# Mutating a minibinder against a Serratia osmolarity response regulator

The target was the osmolarity response regulator from Serratia, possibly a single domain of it.

Target sequence: MIYRADEASAGSRYCVELIEIRPTNVDDERLSIAVLDDSHQAADELAKYLNSRGFNAVAFYDVPAFKQALSRSLFDGYVVDWLIGQETSEQCIEAIRASDNPDAPVLVLTGQLGTGLRESEIAKAMRDYDVLGPYEKPVRLHVIEAALQRCFNL

Starting binder sequence: NLEEYYENKAKEAYLRFVKEIEKGDLSAEEARKLFREILKEMKSYTKMAKNARYYSKKFRQAYLEYKEWKASQ

Predicted starting complex, target first:
Amino acid sequence: MIYRADEASAGSRYCVELIEIRPTNVDDERLSIAVLDDSHQAADELAKYLNSRGFNAVAFYDVPAFKQALSRSLFDGYVVDWLIGQETSEQCIEAIRASDNPDAPVLVLTGQLGTGLRESEIAKAMRDYDVLGPYEKPVRLHVIEAALQRCFNL
Amino acid sequence: NLEEYYENKAKEAYLRFVKEIEKGDLSAEEARKLFREILKEMKSYTKMAKNARYYSKKFRQAYLEYKEWKASQ
């Protein structure tokens, strides 16, 4: 997909014809969901489930790949595990809030509720970053689906 | 009916965006600002009409294509 500025009419630097001749088969009204979890199995399982339920979900397993995708893609919503490797997903949530779609809903999953310290940390993040949850693992996948549906009035 | 009304609003918002970026003069920052303004508007239309999502998708694709084009300049 290449824009060819040399095809622009006089007075235009950006070819309108390339935009207009783009296939109108933007066929999918499915919402784009990014899933971030350093467990490949967990990320893939959730993404596969959401895709079977009418979303367009993409799995990410590490922070660098996730941040790179934010600069090149638009996601309608996010489901992120609170811990990615040895760090919280706080920097990922900050990147979401600085992205081109900063108001997107972010659902946070956790496997460590009940420690007290983790609960306080997550509660702070919910206040500071306007995130939803937390959803304690193991969480049934239809619960995540329902939460996403509520965010989008589905 | 209301659904047709909001679908048309989404189409109009998409076409307004295209009209602004077709000039090729917007910086990446200016295009991002315009995109964010229209995105808020689009979100309200897609909540009111399912068929508005078609134009919301075209709008987002147009932004991503423009963003990529500007980065290549």
């Amino acid at each position: 997909m290449i824009y060819r500025a040399d095809e622009a009419s006089a007075g235009s630097r950006y070819c309108v014809e390339l935009i207009e001749i783009r296939p109108t088969n933007v066929d999918d009204e499915r919402l784009s969901i990014a899933v971030l979890d350093d467990s490949h199995q967990a990320a893939d399982e959730l993404a596969k489930y959401l895709n079977s339920r009418g979303f367009n979900a993409v799995a990410f397993y590490d922070v660098p790949a996730f941040k790179q995708a934010l600069s090149r893609s638009l996601f309608d919503g996010y489901v992120v595990d609170w811990l990615i490797g040895q760090e919280t997903s706080e920097q990922c949530i900050e990147a979401i809030r600085a992205s081109d779609n900063p108001d997107a809903p972010v659902l946070v999953l956790t496997g460590q509720l009940g420690t007290g310290l983790r609960e306080s940390e997550i509660a702070k993040a919910m206040r500071d970053y306007d995130v939803l949850g937390p959803y304690e693992k193991p969480v049934r996948l239809h619960v995540i689906e329902a939460a996403l549906q509520r965010c989008f009035n589905l | 009916n209301l659904e047709e009304y909001y679908e048309n609003k989404a189409k109009e918002a998409y076409l307004r965006f295209v009209k602004e970026i077709e000039k090729g003069d917007l910086s990446a920052e200016e295009a991002r600002k315009l995109f964010r303004e229209i995105l808020k508007e689009m979100k309200s239309y897609t909540k009111m009409a399912k068929n508005a999502r078609y134009y919301s998708k075209k709008f987002r694709q147009a932004y991503l294509e423009y963003k990529e084009w500007k980065a290549s300049q």

All structures were computed, and every verdict on binding came from a predicted interface score, not a measurement.

1. The mutant carrying p.Tyr66Gln and p.Lys67Tyr ranked far worse than the starting design. In the binder's third helix, Tyr66 had rested against target Tyr14, while Lys67 had formed a salt bridge with target Asp100 and a hydrogen bond to the backbone of target Ser71. The mutant could not be placed reliably, but losing the ring, the positive charge or both plausibly hurt.

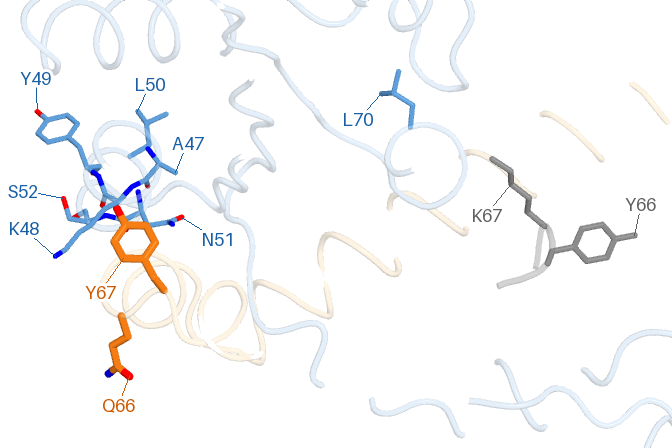
Mutations p.Tyr66Gln and p.Lys67Tyr laid onto the earlier pose, with old side chains gray, new ones orange and target residues, including Tyr49 and Leu70, blue. Only one of the repeated predictions is pictured each time, with dashes for its possible hydrogen bonds; some don't hold up in repeat predictions, and the text doesn't count them.

2. Combining p.Leu64Arg with p.Tyr66Phe was predicted to diminish binding relative to the running best, still the starting design. Binder Leu64 had lain against target Leu74, a hydrophobic partner probably ill suited to arginine, whereas position 66 lost only a hydroxyl. The new contacts were uncertain.

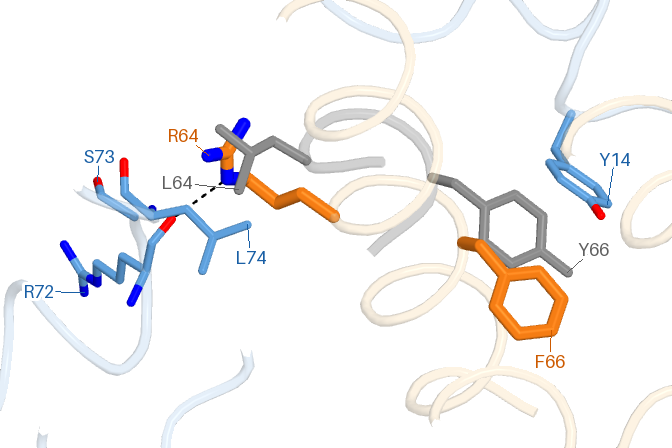
Mutations p.Leu64Arg and p.Tyr66Phe with target Tyr14, Arg72 and Leu74.

3. The p.Tyr54Leu and p.Leu64Ser mutant underperformed in silico. Binder Tyr54, also in helix 3, had only grazed target Val26 and Glu29. No dependable pose emerged, although serine was presumably too small and polar to cover target Leu74.

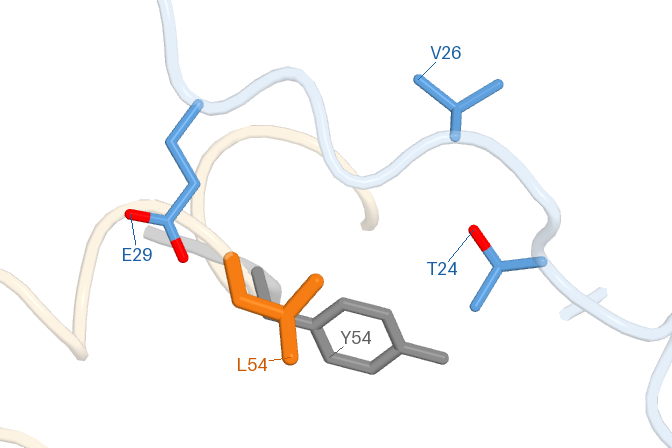
Mutation p.Tyr54Leu with target Thr24, Val26 and Glu29.

4. With p.Lys57Ile and p.Tyr63Leu, the design was inferior by the score. Binder Lys57 had merely brushed the target loop around Asp28, but Tyr63 had leaned on target Asp100 and hydrogen-bonded to it. A leucine side chain cannot make that bond, a possible cost that the uncertain model could not confirm.

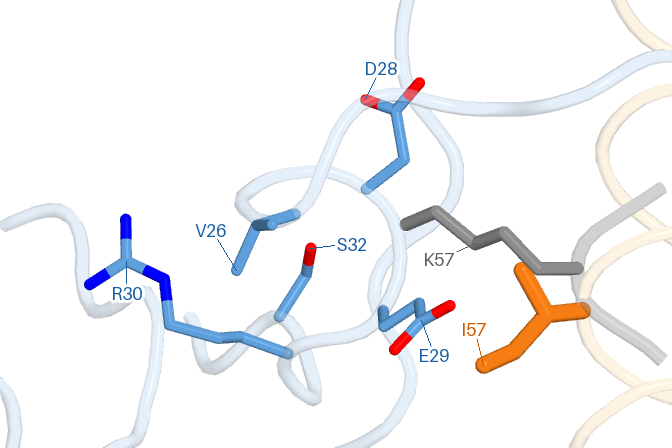
Mutation p.Lys57Ile with target Val26, Asp28 and Arg30.

5. Introducing p.Gln61Phe and p.Tyr66Phe left the ranking about the same, so neither was kept. Binder position 61 had no stable target contact before or after. Phe66 stayed against target Tyr14 and bonded to it through its own backbone, while binder Glu22 gained hydrogen bonds to target Arg13 and Val16. The Tyr66 hydroxyl thus seemed dispensable, casting suspicion on Arg64 in mutant 2.

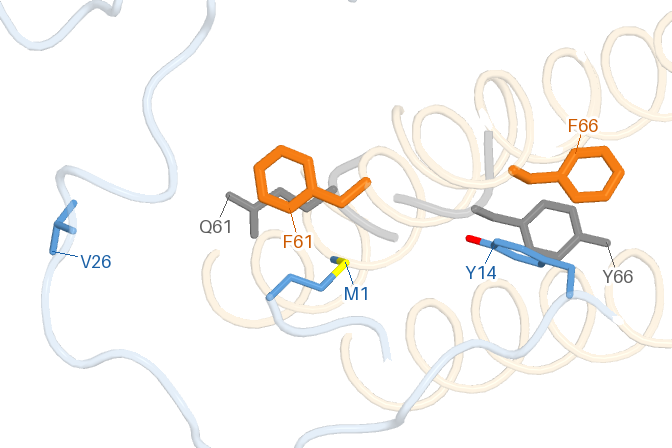
Mutations p.Gln61Phe and p.Tyr66Phe with target Met1, Tyr14 and Val26.

6. The pair p.Ile21Leu and p.Ala62Leu roughly tied with the running best and was not retained. In binder helix 1, Leu21 preserved the contact with target Tyr14. Leu62 settled against target Tyr14 and Val16, which alanine had scarcely reached. The pose shifted and added contacts elsewhere, yet these brought no predicted benefit.

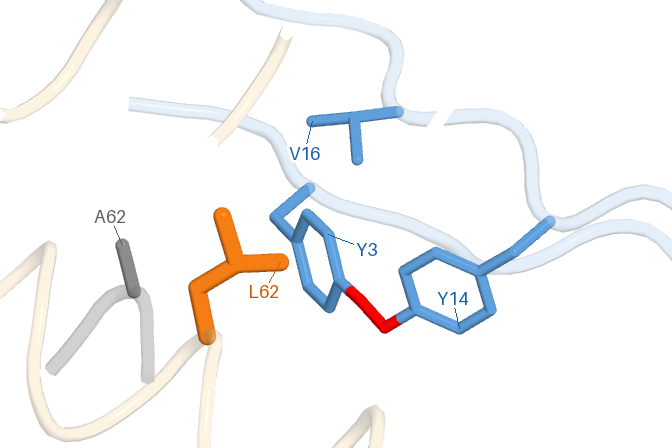
Mutation p.Ala62Leu with target Tyr3, Tyr14 and Val16.

7. Together, p.Glu65Phe and p.Tyr66Phe ranked worse. Binder Glu65 had touched target Tyr3, and the mutant's placement was unresolved. Since Phe66 had been tolerated in mutant 5, the bulky, uncharged ring at 65 was the likelier cause.

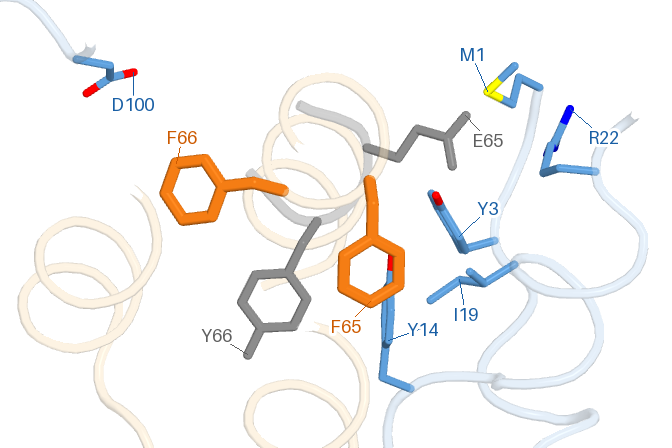
Mutations p.Glu65Phe and p.Tyr66Phe laid onto the earlier pose, with target Tyr3 and Tyr14.

8. The mutant with p.Arg36His and p.Arg53Glu was inferior by the score. From binder helix 2, Arg36 had hydrogen-bonded to the backbone of target Ala98 and Ser99 and contacted Pro102; in helix 3, Arg53 had lain against target Glu29. Histidine may have been too short, or glutamate repelled by that acidic loop, but there was no trustworthy pose to check.

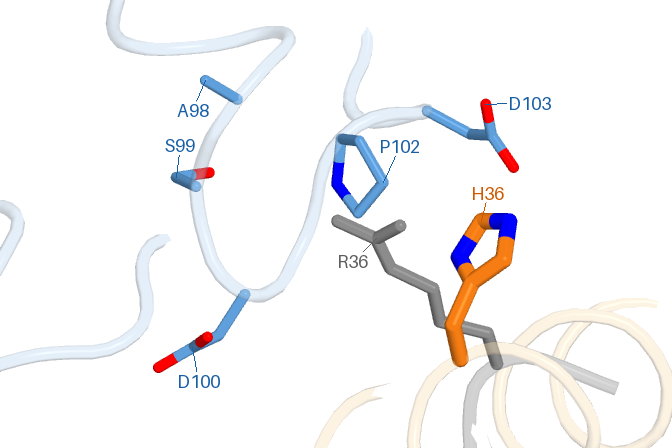
Mutation p.Arg36His with target Ala98, Ser99 and Pro102.

9. The p.Asn51Pro and p.Lys57Gln mutant outperformed the starting design in silico and became the running best. In helix 3, Pro51 lightly touched target Arg22, whereas asparagine had lacked a steady partner, and Gln57 traded lysine's glancing contacts for packing against target Glu29. The binder shifted, letting its Lys11 and Tyr14 hydrogen-bond to the backbone of target Glu20 and Ile19, respectively. This engagement of helix 1 may have supplied the gain, though neither mutation could be credited alone.

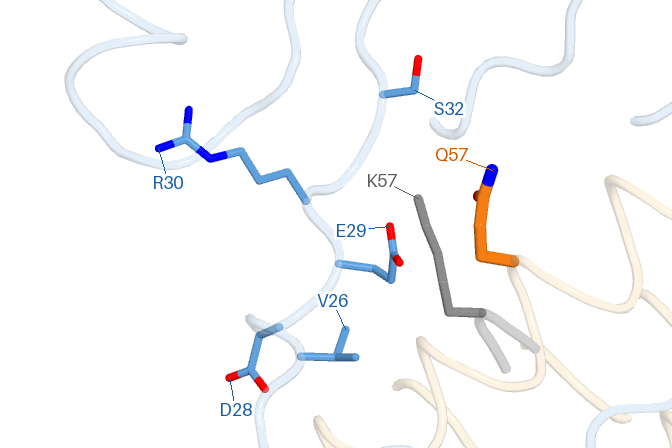
Mutation p.Lys57Gln with target Asp28, Glu29 and Arg30.

10. Adding p.Tyr14Phe and p.Lys50Asn to the new running best was predicted to diminish binding. Without its hydroxyl, binder residue 14 lost the bond to the backbone of target Ile19 and lay against target Leu18 instead. Lys50 had contacted target Asp28, whereas Asn50 only skimmed target Glu29 and Leu154. Binder Tyr54 gained target Asp28, but it and Tyr55 lost interactions with target Arg22, so the damage may have been distributed.

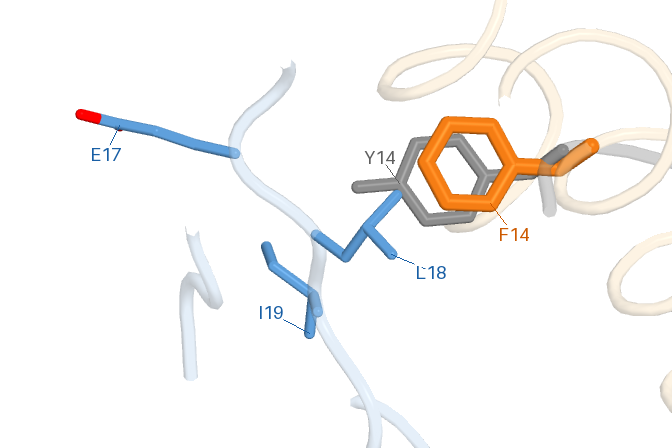
Mutation p.Tyr14Phe with target Glu17, Leu18 and Ile19.

11. The score was essentially unchanged by p.Tyr55Phe and p.Tyr66Trp, and the running best stood. Binder Phe55 gave up tyrosine's hydrogen bond to the backbone of target Arg22 but lay against that residue and target Glu20. Trp66 kept tyrosine's interactions with target Tyr14, suggesting that this position accepted various aromatic rings.

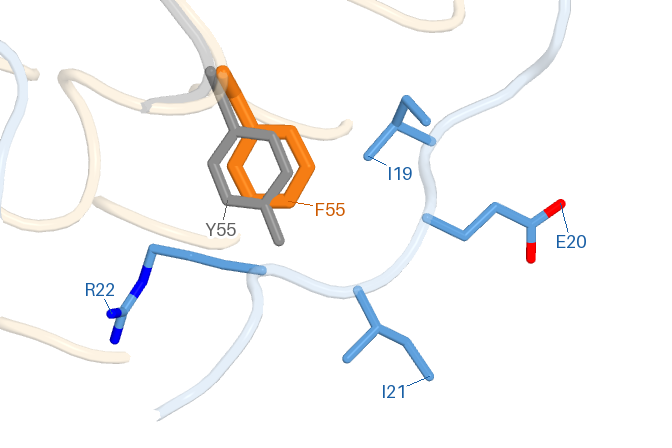
Mutation p.Tyr55Phe with target Glu20 and Arg22.

12. A mutant bearing p.Leu39Tyr and p.Lys58Thr underperformed in silico. In helix 2, Tyr39 retained leucine's contact with target Asn101 and added a hydrogen bond. In helix 3, Lys58 had rested on target Ile19, while Thr58 met target Ile2 instead. Losing the long side chain over Ile19 perhaps outweighed the new bond.

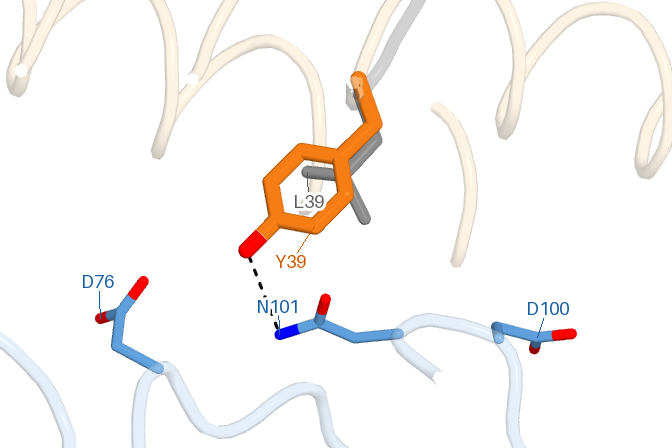
Mutation p.Leu39Tyr with target Asp76, Asp100 and Asn101.

13. With p.Arg36Trp and p.Lys58Tyr, the design ranked far worse. Binder Arg36 had lain along target Pro102, and Lys58 along target Ile19. Both flexible, positive side chains became bulky rings, which may have fitted poorly near acidic loops; the prediction gave no reliable arrangement.

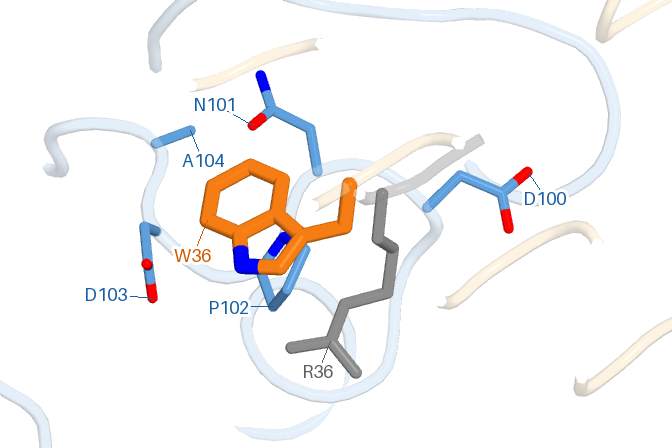
Mutation p.Arg36Trp with target Asp100, Pro102 and Asp103.

14. The combination of p.Leu39Arg and p.Arg53Glu was far inferior by the score. Binder Leu39 had contacted target Asn101, and Arg53 had hydrogen-bonded to the backbone of target Glu29. The new contacts could not be assigned. Another setback involving Glu53 was consistent with charge repulsion, though that mutation was never tested alone.

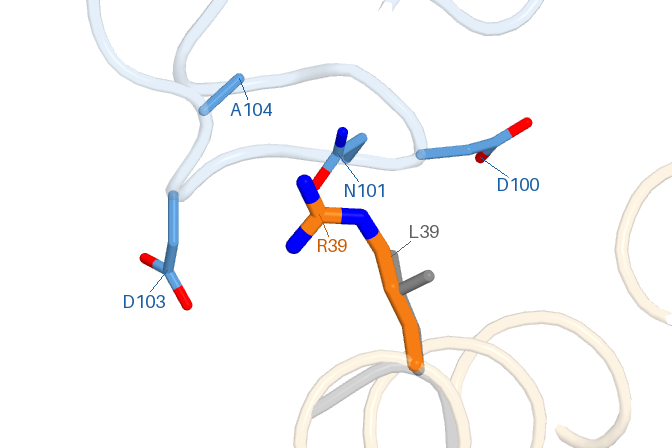
Mutation p.Leu39Arg laid onto the earlier pose, with target Asp100 and Asn101.

15. Making p.Ala62Gly and p.Leu64Ala was predicted to diminish binding. Binder Ala62 had hardly reached target Tyr14 and Val16, while Leu64 had covered target Leu74. The resulting pose was doubtful, but glycine could have loosened helix 3, and alanine probably offered Leu74 too little hydrophobic surface.

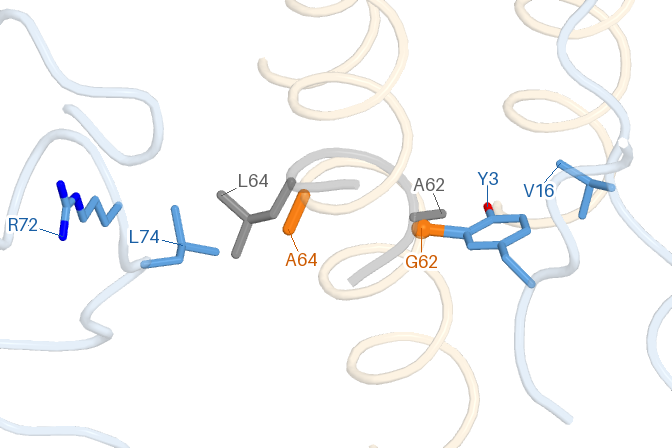
Mutations p.Leu64Ala and p.Ala62Gly with target Val16, Arg72 and Leu74.

16. The p.Gln57Lys and p.Arg60Met mutant ranked far better and became the running best. Binder Arg60 had contacted target Leu74 and formed a salt bridge with target Asp76; Met60 kept only the hydrophobic contact. Where Gln57 had rested on target Glu29, the restored Lys57 took over the Asp76 bridge and hydrogen-bonded to target Ser32 and the Arg30 backbone. Lysine had made little contact here in the starting design, so removing a competing positive charge at 60, perhaps helped by Pro51, may have opened the site to it.

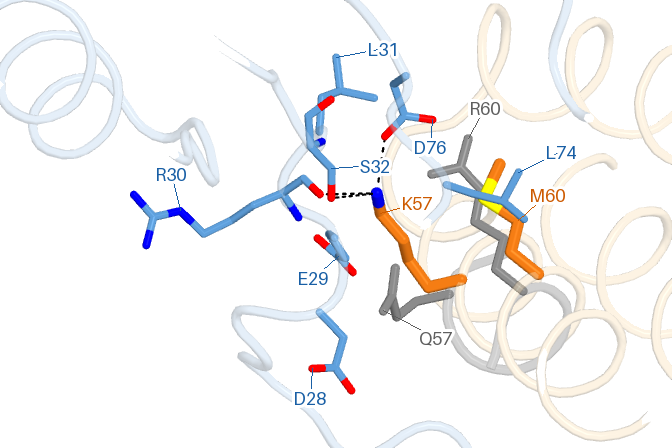
Mutations p.Gln57Lys and p.Arg60Met with target Arg30, Ser32, Leu74 and Asp76.

17. Adding p.Val18Ile and p.Lys58Arg was predicted to boost binding, and both were kept. In helix 1, the larger Ile18 contacted target Val16 and Leu18, as valine had. Arg58 stayed on target Ile19 and gained a salt bridge with target Glu29. Binder Tyr14 also recovered its bond to the Ile19 backbone, lost in mutant 16. Fuller hydrophobic packing, charge pairing or both could have contributed.

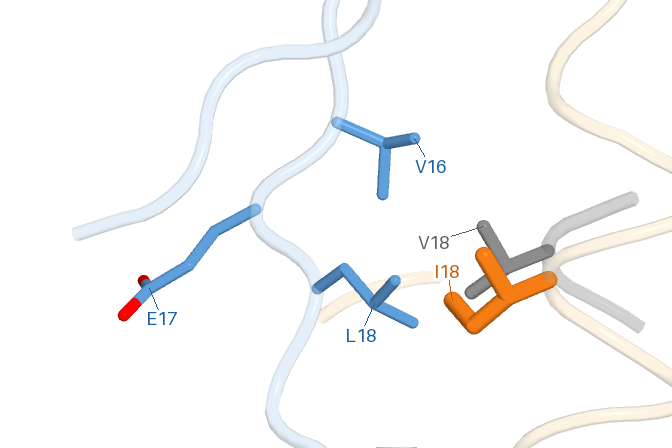
Mutation p.Val18Ile with target Val16, Glu17 and Leu18.

Mutant 17 was the best design overall, ranking far better than the start with a confidently predicted interface. Its net mutations were p.Val18Ile, p.Asn51Pro, p.Lys58Arg and p.Arg60Met.

Final binder sequence: NLEEYYENKAKEAYLRFIKEIEKGDLSAEEARKLFREILKEMKSYTKMAKPARYYSKRFMQAYLEYKEWKASQ

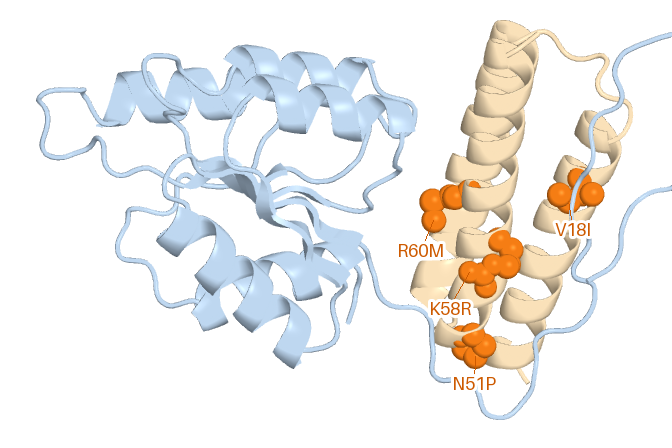
The final complex, with the target pale blue, the binder pale orange and side chains differing from the start as orange spheres.

Because mutations came in pairs, the preferences of individual positions remained inferences. The predictions favored long, positive binder side chains facing the target's acids: Lys57 at Asp76, Arg53 and Arg58 at Glu29, and Arg32 and Lys67 at Asp100. They favored hydrophobic partners for the target's nonpolar patches: Met60 and Leu64 at Leu74, Ile18 at Val16 and Leu18, and an aliphatic residue 21 and aromatic residue 66 at Tyr14. Binder Tyr14 and Tyr63 supplied hydrogen bonds to the target's Ile19 backbone and Asp100, respectively, while binder Arg36 and Leu39 lined the target loop at Pro102 and Asn101. Binder Pro51 accompanied the preferred pose.

The predictions disfavored mutants with a small or polar residue at binder position 64, an acid at 53, threonine or tyrosine at 58, phenylalanine at 65, or replacements of binder Tyr14, Arg36, Leu39, Tyr63 or Lys67. Extra hydrophobic bulk at 61 or 62 offered no evident advantage.